Student: The target is a MazF family toxin component of a toxin-antitoxin system from Bacillota.

Target sequence: MSRKDIRRFEIWLARDCFGKDGYRPVIVLSDDAESRTVTVIPLTSDRESTQLATHIILSGHGLAVPSRALCEQLRTVRRNTLIRCMGYVHEPFERLALAHATAAHLGLLNLPV

Starting minibinder: SRRRRRLRQKLELLQIQFDFLNEMKDEDPDARELAEEAAEIFEEKDPDEIERRIREFERRIERFLERRR

The two are predicted to dock like this:
């Protein structure tokens, strides 16, 4: 099997994302080169301003416009869904925000002990 | 046990958060303070205290992230 070198917090162009034909940038959240799947979150430049706590605004990174990462819409897809690397989330503040929002969505921060 | 596994998972998340905060520590005093708290939590041995400090730490992270919204 031929594997693309896909790393966590890279931004990739993905095909057939979220039930429609077309392409959408996604942020990679998983870092398992042995897996045939990868977990991603979609980016949108949608002008709609309905904000959720799981939405993280990303600026820069080679993106033409500020984009919203929709952490609550994370999805596991096959690695070949990712077409090409577009960039990387260089800012540690943004990487921290993404990790926190994802953990919050999955209930990992509020689990009782 | 389930509690021990869950606590280990939270410590792994704390490690990820520490790494990103540590990248910011020289330019952001709040990030430095949070990185130092995470380092202290890694040294804690009492599971109850680890959990309490992580819970408070997560609230501090949320406040830290809100200032850039």
């Amino acid at each position: 099997m031929s594997r693309k070198d896909i790393r966590r917090f890279e931004i990739w162009l993905a095909r057939d994302c979220f039930g429609k034909d077309g392409y959408r940038p996604v942020i990679v959240l998983s870092d398992d080169a042995e897996s045939r799947t990868v977990t991603v979150i979609p980016l949108t430049s949608d002008r709609e301003s309905t904000q959720l706590a799981t939405h993280i605004i990303l600026s820069g990174h080679g993106l033409a416009v500020p984009s919203r990462a929709l952490c609550e819409q994370l999805r596991t897809v096959r690695r070949n869904t990712l077409i090409r690397c577009m960039g990387y989330v260089h800012e540690p503040f943004e990487r921290l925000a993404l990790a926190h929002a994802t953990a919050a969505h999955l209930g990992l921060l509020n689990l009782p002990v | 046990s389930r509690r021990r596994r869950r606590l280990r998972q939270k410590l792994e998340l704390l490690q990820i958060q520490f790494d990103f905060l540590n990248e910011m520590k020289d330019e952001d005093p709040d990030a430095r303070e949070l990185a130092e708290e995470a380092a202290e939590i890694f040294e804690e041995k009492d599971p109850d205290e680890i959990e309490r400090r992580i819970r408070e730490f997560e609230r501090r992270i949320e406040r830290f992230l809100e200032r850039r919204r």

Tutor: All the structures and binding outcomes we discuss come from computational prediction rather than measurement.

Student: The first step is Glu58Asp + Ile61Val, in the binder's third helix. What do those residues touch?

Tutor: Glu58 rests against the target's Leu109, and Ile61 against its His100. With both shortened, predicted affinity rises, and this becomes the parent sequence. Asp58 keeps Leu109, while Val61 meets Leu96 as well as His100, although the binder's first helix loses contacts with the target's tail. Smaller side chains may let the third helix settle better, but neither edit can be credited alone.

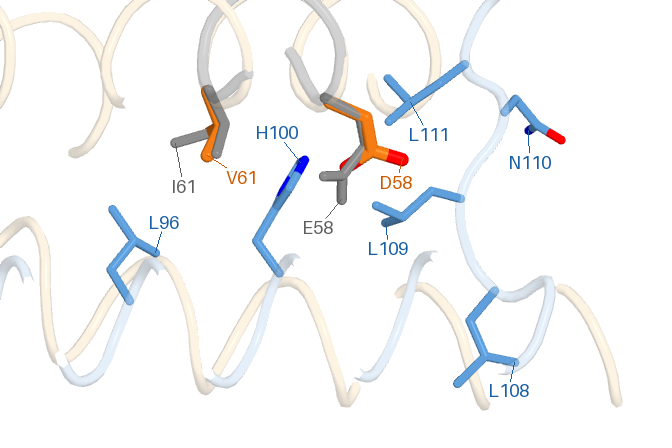
Glu58Asp + Ile61Val near the target's Leu96, His100 and Leu109, with old side chains gray, new ones orange and target residues blue. Dashes in these pictures mark polar contacts in a single prediction; the description keeps to bonds found in a majority of the models.

Student: Next is Asp58Phe + Arg68Trp, on the same helix.

Tutor: Asp58 lies against the target's Leu109, and Arg68 against its Phe93. Computed binding goes down sharply. No reliable bound arrangement emerges, so crowding by one or both rings is only a guess.

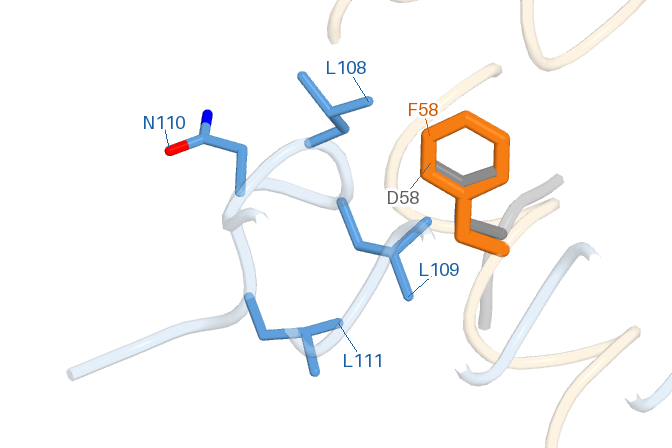
Asp58Phe beside target residues Leu108 through Leu111.

Student: What about Leu21Val, in the first helix?

Tutor: Leu21 nestles against the target's Leu96. The edit is expected to reduce affinity. Valine only grazes Leu96, suggesting that this hydrophobic contact needs leucine's extra reach.

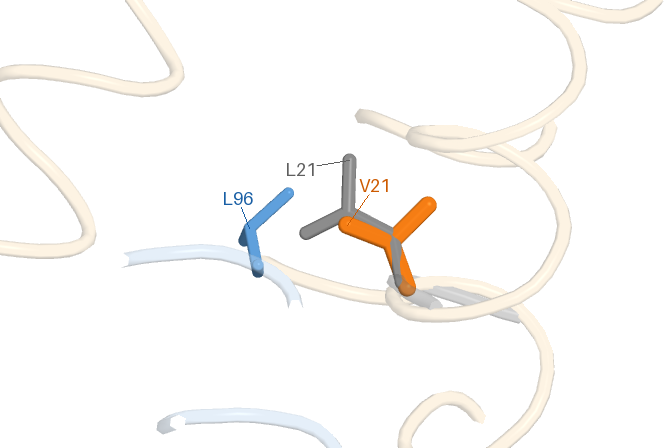
Leu21Val next to the target's Leu96.

Student: And Phe20Asp + Val61Phe, one edit in each of those helices?

Tutor: Phe20 covers the target's Phe9, Arg95 and Leu96, while Val61 touches its Leu96 and His100. The pair underperforms badly in silico. Asp20 forms a salt bridge with Arg95, and Phe61 keeps valine's partners, but the binder's Leu13, Asp58 and Phe64 lose contacts. The new ring may wedge the surfaces apart, or a charge may sit poorly beside Leu96.

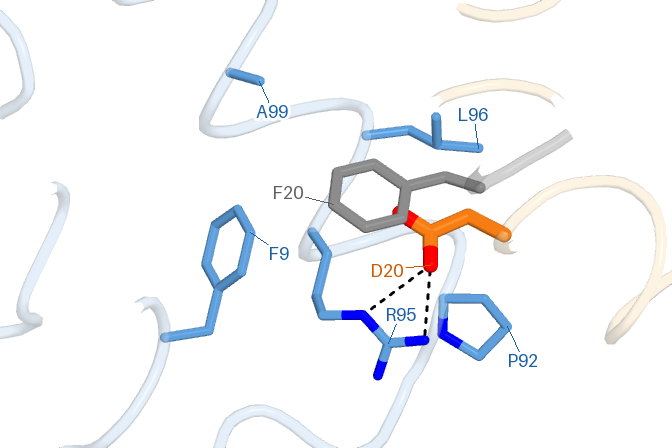
Phe20Asp among the target's Phe9, Pro92, Arg95 and Leu96.

Student: How does Glu23Asp fare?

Tutor: Glu23, in the first helix, leans on the target's Pro92 and forms a salt bridge with its Arg95. Predicted affinity falls steeply, and the binder has no convincing placement. The charge is preserved, so I suspect aspartate's shorter reach or its weaker preference for helices.

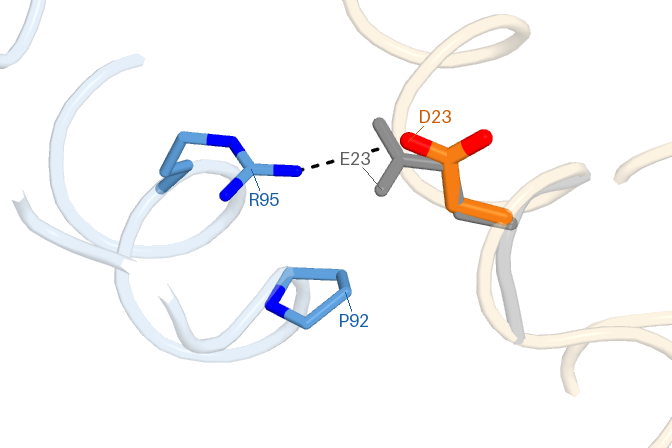
Glu23Asp near the target's Pro92 and Arg95.

Student: Then Glu23Leu + Met24Val?

Tutor: Alongside Glu23's contacts, Met24 lies across the target's Pro92 and Phe93. Predicted affinity is much lower, again without a dependable model of the complex. Valine may be too short to replace methionine on that nonpolar patch, but Glu23 changes too, so the cause stays open.

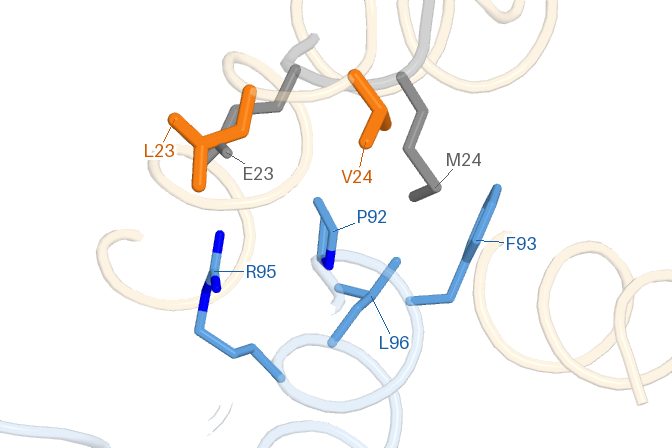
Glu23Leu + Met24Val by the target's Pro92, Phe93, Arg95 and Leu96.

Student: What happens with Arg68Lys?

Tutor: Arg68 meets the target's Phe93 from the end of the third helix. Computed binding is essentially unchanged, and the parent sequence keeps arginine. Lysine also touches Phe93, so either long, positively charged side chain seems able to lie along that ring.

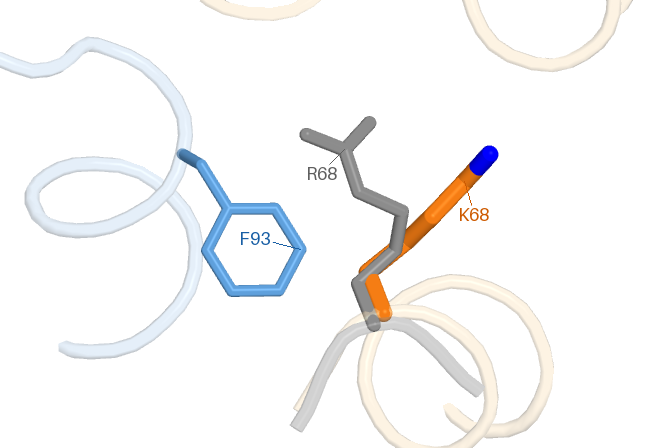
Arg68Lys against the target's Phe93.

Student: Now Leu13Met, back in the first helix.

Tutor: Leu13 sits against Ala103 on the target's helix. This edit is expected to reduce affinity greatly. Methionine retains Ala103 and also reaches Ala99, so the contacts don't explain the loss. Leucine's branched, less flexible shape may simply fit better.

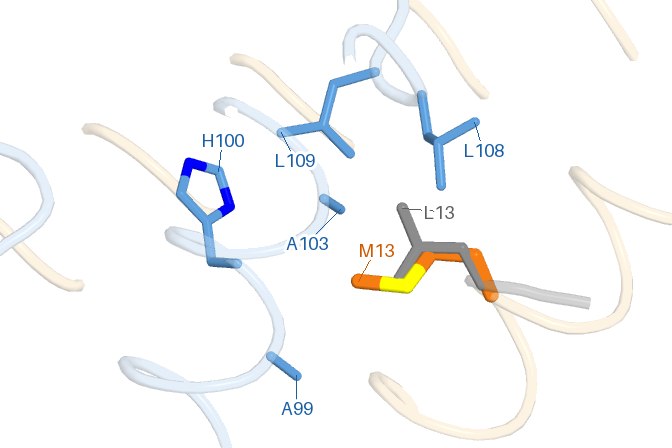
Leu13Met near the target's Ala99, Ala103, Leu108 and Leu109.

Student: What about Glu62Asp + Phe64Glu, in the third helix?

Tutor: Glu62 only brushes the target's His100 and Leu111, whereas Phe64 presses against its Phe93 and Leu96. Predicted affinity drops sharply, and no trustworthy complex is obtained. Replacing a ring with a charge on that hydrophobic surface is the likelier cause, though the edits aren't separated.

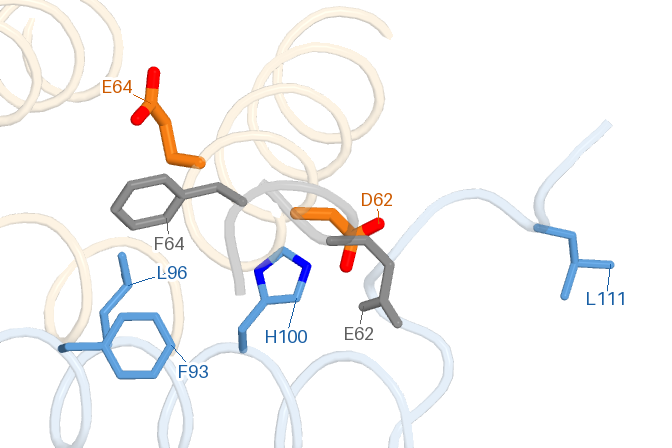
Glu62Asp + Phe64Glu with the target's Phe93, Leu96, His100 and Leu111.

Student: And Phe20Ala by itself?

Tutor: The ring of Phe20 spans the target's Phe9, Arg95 and Leu96. The alanine variant outperforms the parent sequence in silico and replaces it. Ala20 touches Pro92 and Leu96, and the binder's Ile16, a turn away, now reaches the target's Arg8 and Phe9. Removing the ring probably lets the first helix sit more snugly, so a side chain with broad contacts can still be in the way.

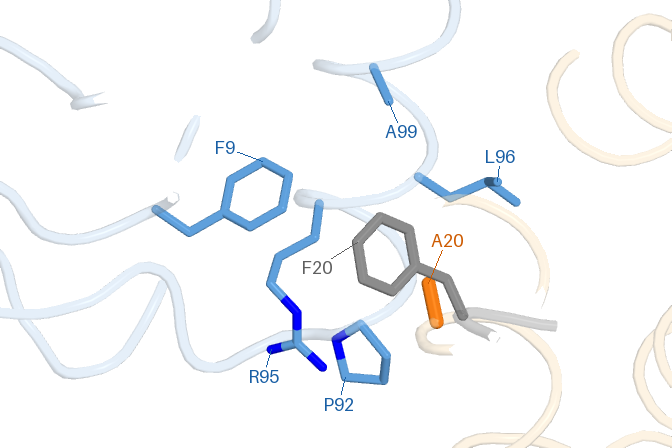
Phe20Ala among the target's Phe9, Pro92, Arg95 and Leu96.

Student: Next comes Arg55Ile + Arg59Asn.

Tutor: These third-helix arginines face the target's tail, Arg55 at Asn110 and Arg59 at Pro112. Predicted affinity stays about level, so neither edit is carried forward. Ile55 touches both target residues, and Asn59 keeps Pro112. The positive charges appear dispensable here.

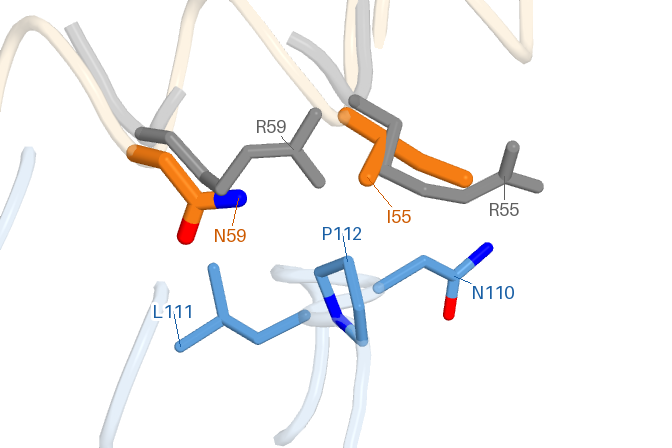
Arg55Ile + Arg59Asn beside the target's Asn110, Leu111 and Pro112.

Student: What does Gln9Ala + Leu13Glu + Phe64Asp do?

Tutor: Gln9, in the first helix, skims the target's Leu108. Leu13 contacts its Ala103, and Phe64 its Phe93 and Leu96. Computed binding goes far down, leaving no credible bound position. Carboxylates are costly to take out of water, which plausibly hurts at these nonpolar sites, but the blame can't be divided.

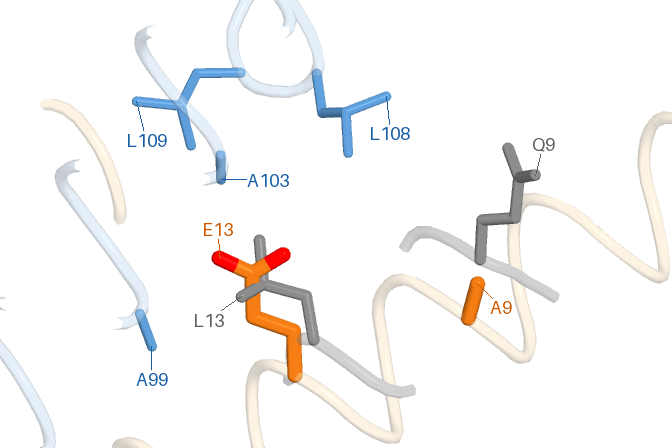
Gln9Ala + Leu13Glu near the target's Ala99, Ala103, Leu108 and Leu109.

Student: And Ala20Asp + Phe64Tyr + Arg68Tyr?

Tutor: Ala20 touches the target's Pro92 and Leu96, Phe64 its Phe93 and Leu96, and Arg68 its Phe93. Predicted affinity is lower. Both tyrosines preserve the old contacts, while Asp20 gives up Leu96 and gains a salt bridge to Arg95. That bridge may not repay the lost nonpolar contact, although the tyrosines could also contribute.

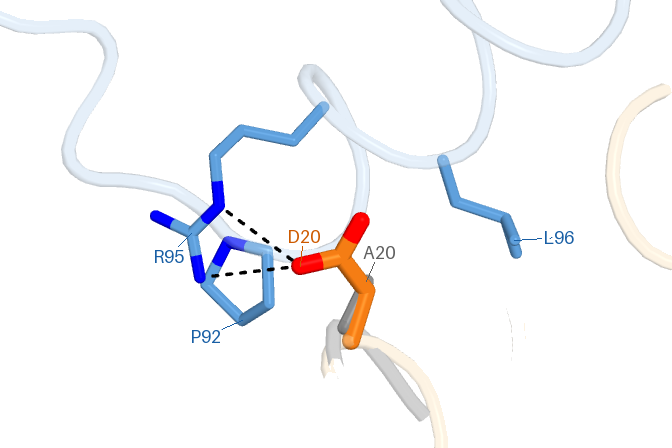
Ala20Asp by the target's Pro92, Arg95 and Leu96.

Student: How about Ile16Arg + Arg55Tyr?

Tutor: Ile16 rests on the target's Arg8 and Phe9, and Arg55 on its Asn110. The combination is expected to reduce affinity severely, and where it would bind is uncertain. Arg16 would bring a positive charge near Arg8 while removing a hydrophobic partner for Phe9. That is a plausible explanation, but Tyr55 isn't ruled out.

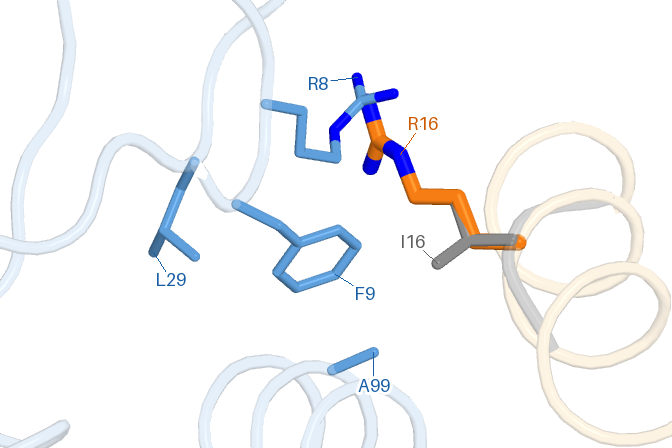
Ile16Arg, laid onto the parent sequence's pose, near the target's Arg8, Phe9, Leu29 and Ala99.

Student: Then Ala20Ser + Glu23Tyr?

Tutor: Both old residues touch the target's Pro92, with Ala20 also meeting Leu96 and Glu23 pairing with Arg95. This variant underperforms by a wide margin in silico. Ser20 keeps only Leu96, and Tyr23 keeps Pro92 without the salt bridge. Serine's polarity and lower helix preference might matter, as might the tyrosine.

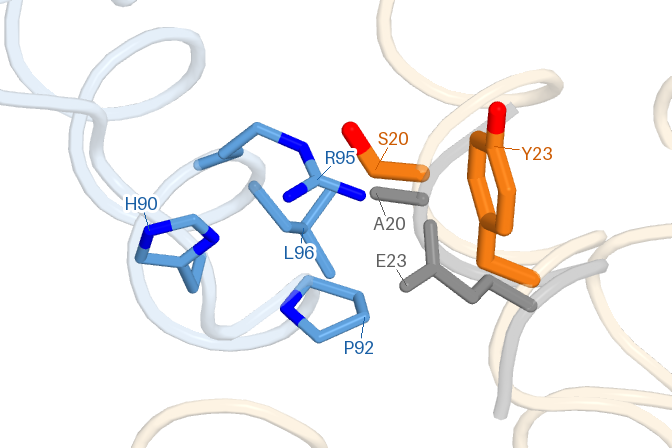
Ala20Ser + Glu23Tyr near the target's His90, Pro92, Arg95 and Leu96.

Student: What about Lys10Ala + Asp58Asn + Arg59Glu?

Tutor: Lys10, in the first helix, lightly contacts the target's Leu108 and Asn110. Asp58 lies against its Leu109, and Arg59 against its Pro112. Computed binding goes up, giving a new parent sequence. Asn58 adds a hydrogen bond to the backbone of Leu109, Ala10 stays marginal, and Glu59 has no stable partner. The binder's Arg6, Leu13 and Ile16 pick up the target's Leu108, Thr102 and Ala99, respectively, while its Glu62 leaves His100. An amide can donate a hydrogen bond where a carboxylate cannot, which may help, but no edit is isolated.

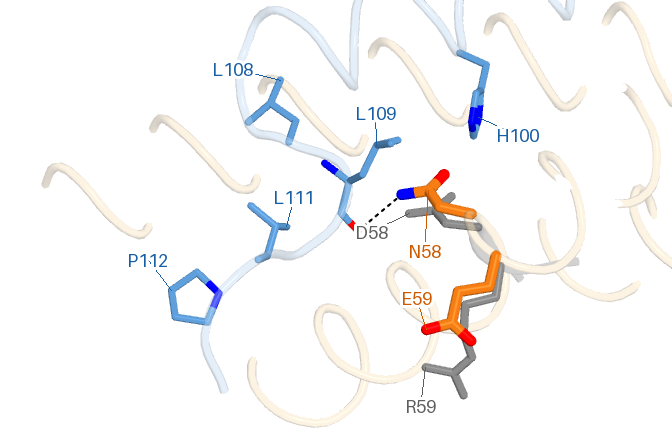
Asp58Asn + Arg59Glu near the target's His100, Leu109, Leu111 and Pro112.

Student: And Glu23Phe?

Tutor: Glu23 still touches the target's Pro92 and pairs with its Arg95. Predicted affinity hardly moves, so glutamate stays. Phe23 keeps Pro92 without the salt bridge, and the binder's Ala20 shifts from Pro92 to Arg95. The bridge therefore seems replaceable, perhaps because a ring against proline compensates. The contacts don't explain why the earlier tyrosine variant differs so much, though it also carries Ser20 and has a different parent sequence.

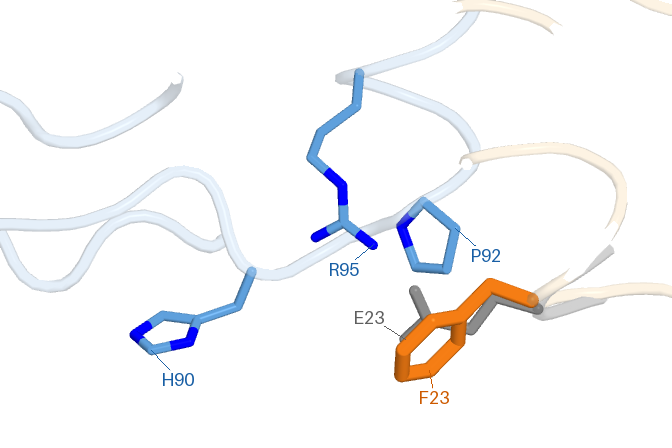
Glu23Phe beside the target's His90, Pro92 and Arg95.

Student: Which design is best overall?

Tutor: The one from the sixteenth step, which differs from the start by Lys10Ala + Phe20Ala + Glu58Asn + Arg59Glu + Ile61Val. Its predicted affinity is far higher than the starting design's, and its interface is modelled with confidence.

Final sequence: SRRRRRLRQALELLQIQFDALNEMKDEDPDARELAEEAAEIFEEKDPDEIERRIREFNERVERFLERRR

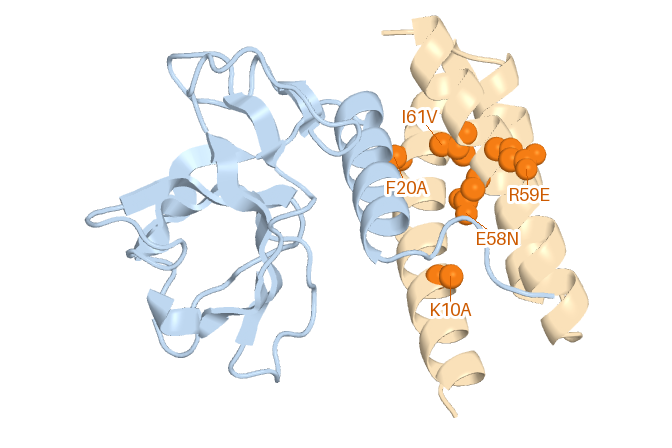
The whole final complex, with the target pale blue, the binder pale orange and side chains that differ from the start as orange spheres.

Student: So what does this target want from a binder?

Tutor: The predictions favor nonpolar side chains of well-matched size along the target's helix, especially around Pro92, Phe93, Leu96, Ala99 and Ala103. On the binder's first helix, that means leucine at 13 and 21 and a small alanine at 20, with Ile16 reaching the target's Phe9 and Met24 covering its Pro92 and Phe93. Position 23 accepts glutamate or phenylalanine. On the third helix, Val61, Phe64 and Leu65 gather around the target's Leu96, and either arginine or lysine at 68 meets its Phe93. The binder's Arg6, Arg55 and Asn58 form hydrogen bonds to the backbone of the target's tail, though their individual value is untested.

The clearest things to avoid, according to the predictions, are methionine at binder position 13, valine at 21, aspartate at 23 and the original phenylalanine at 20. Combined edits also argue, less directly, against charges at 13, 16, 20 and 64, and against bulky rings at 58 and 61.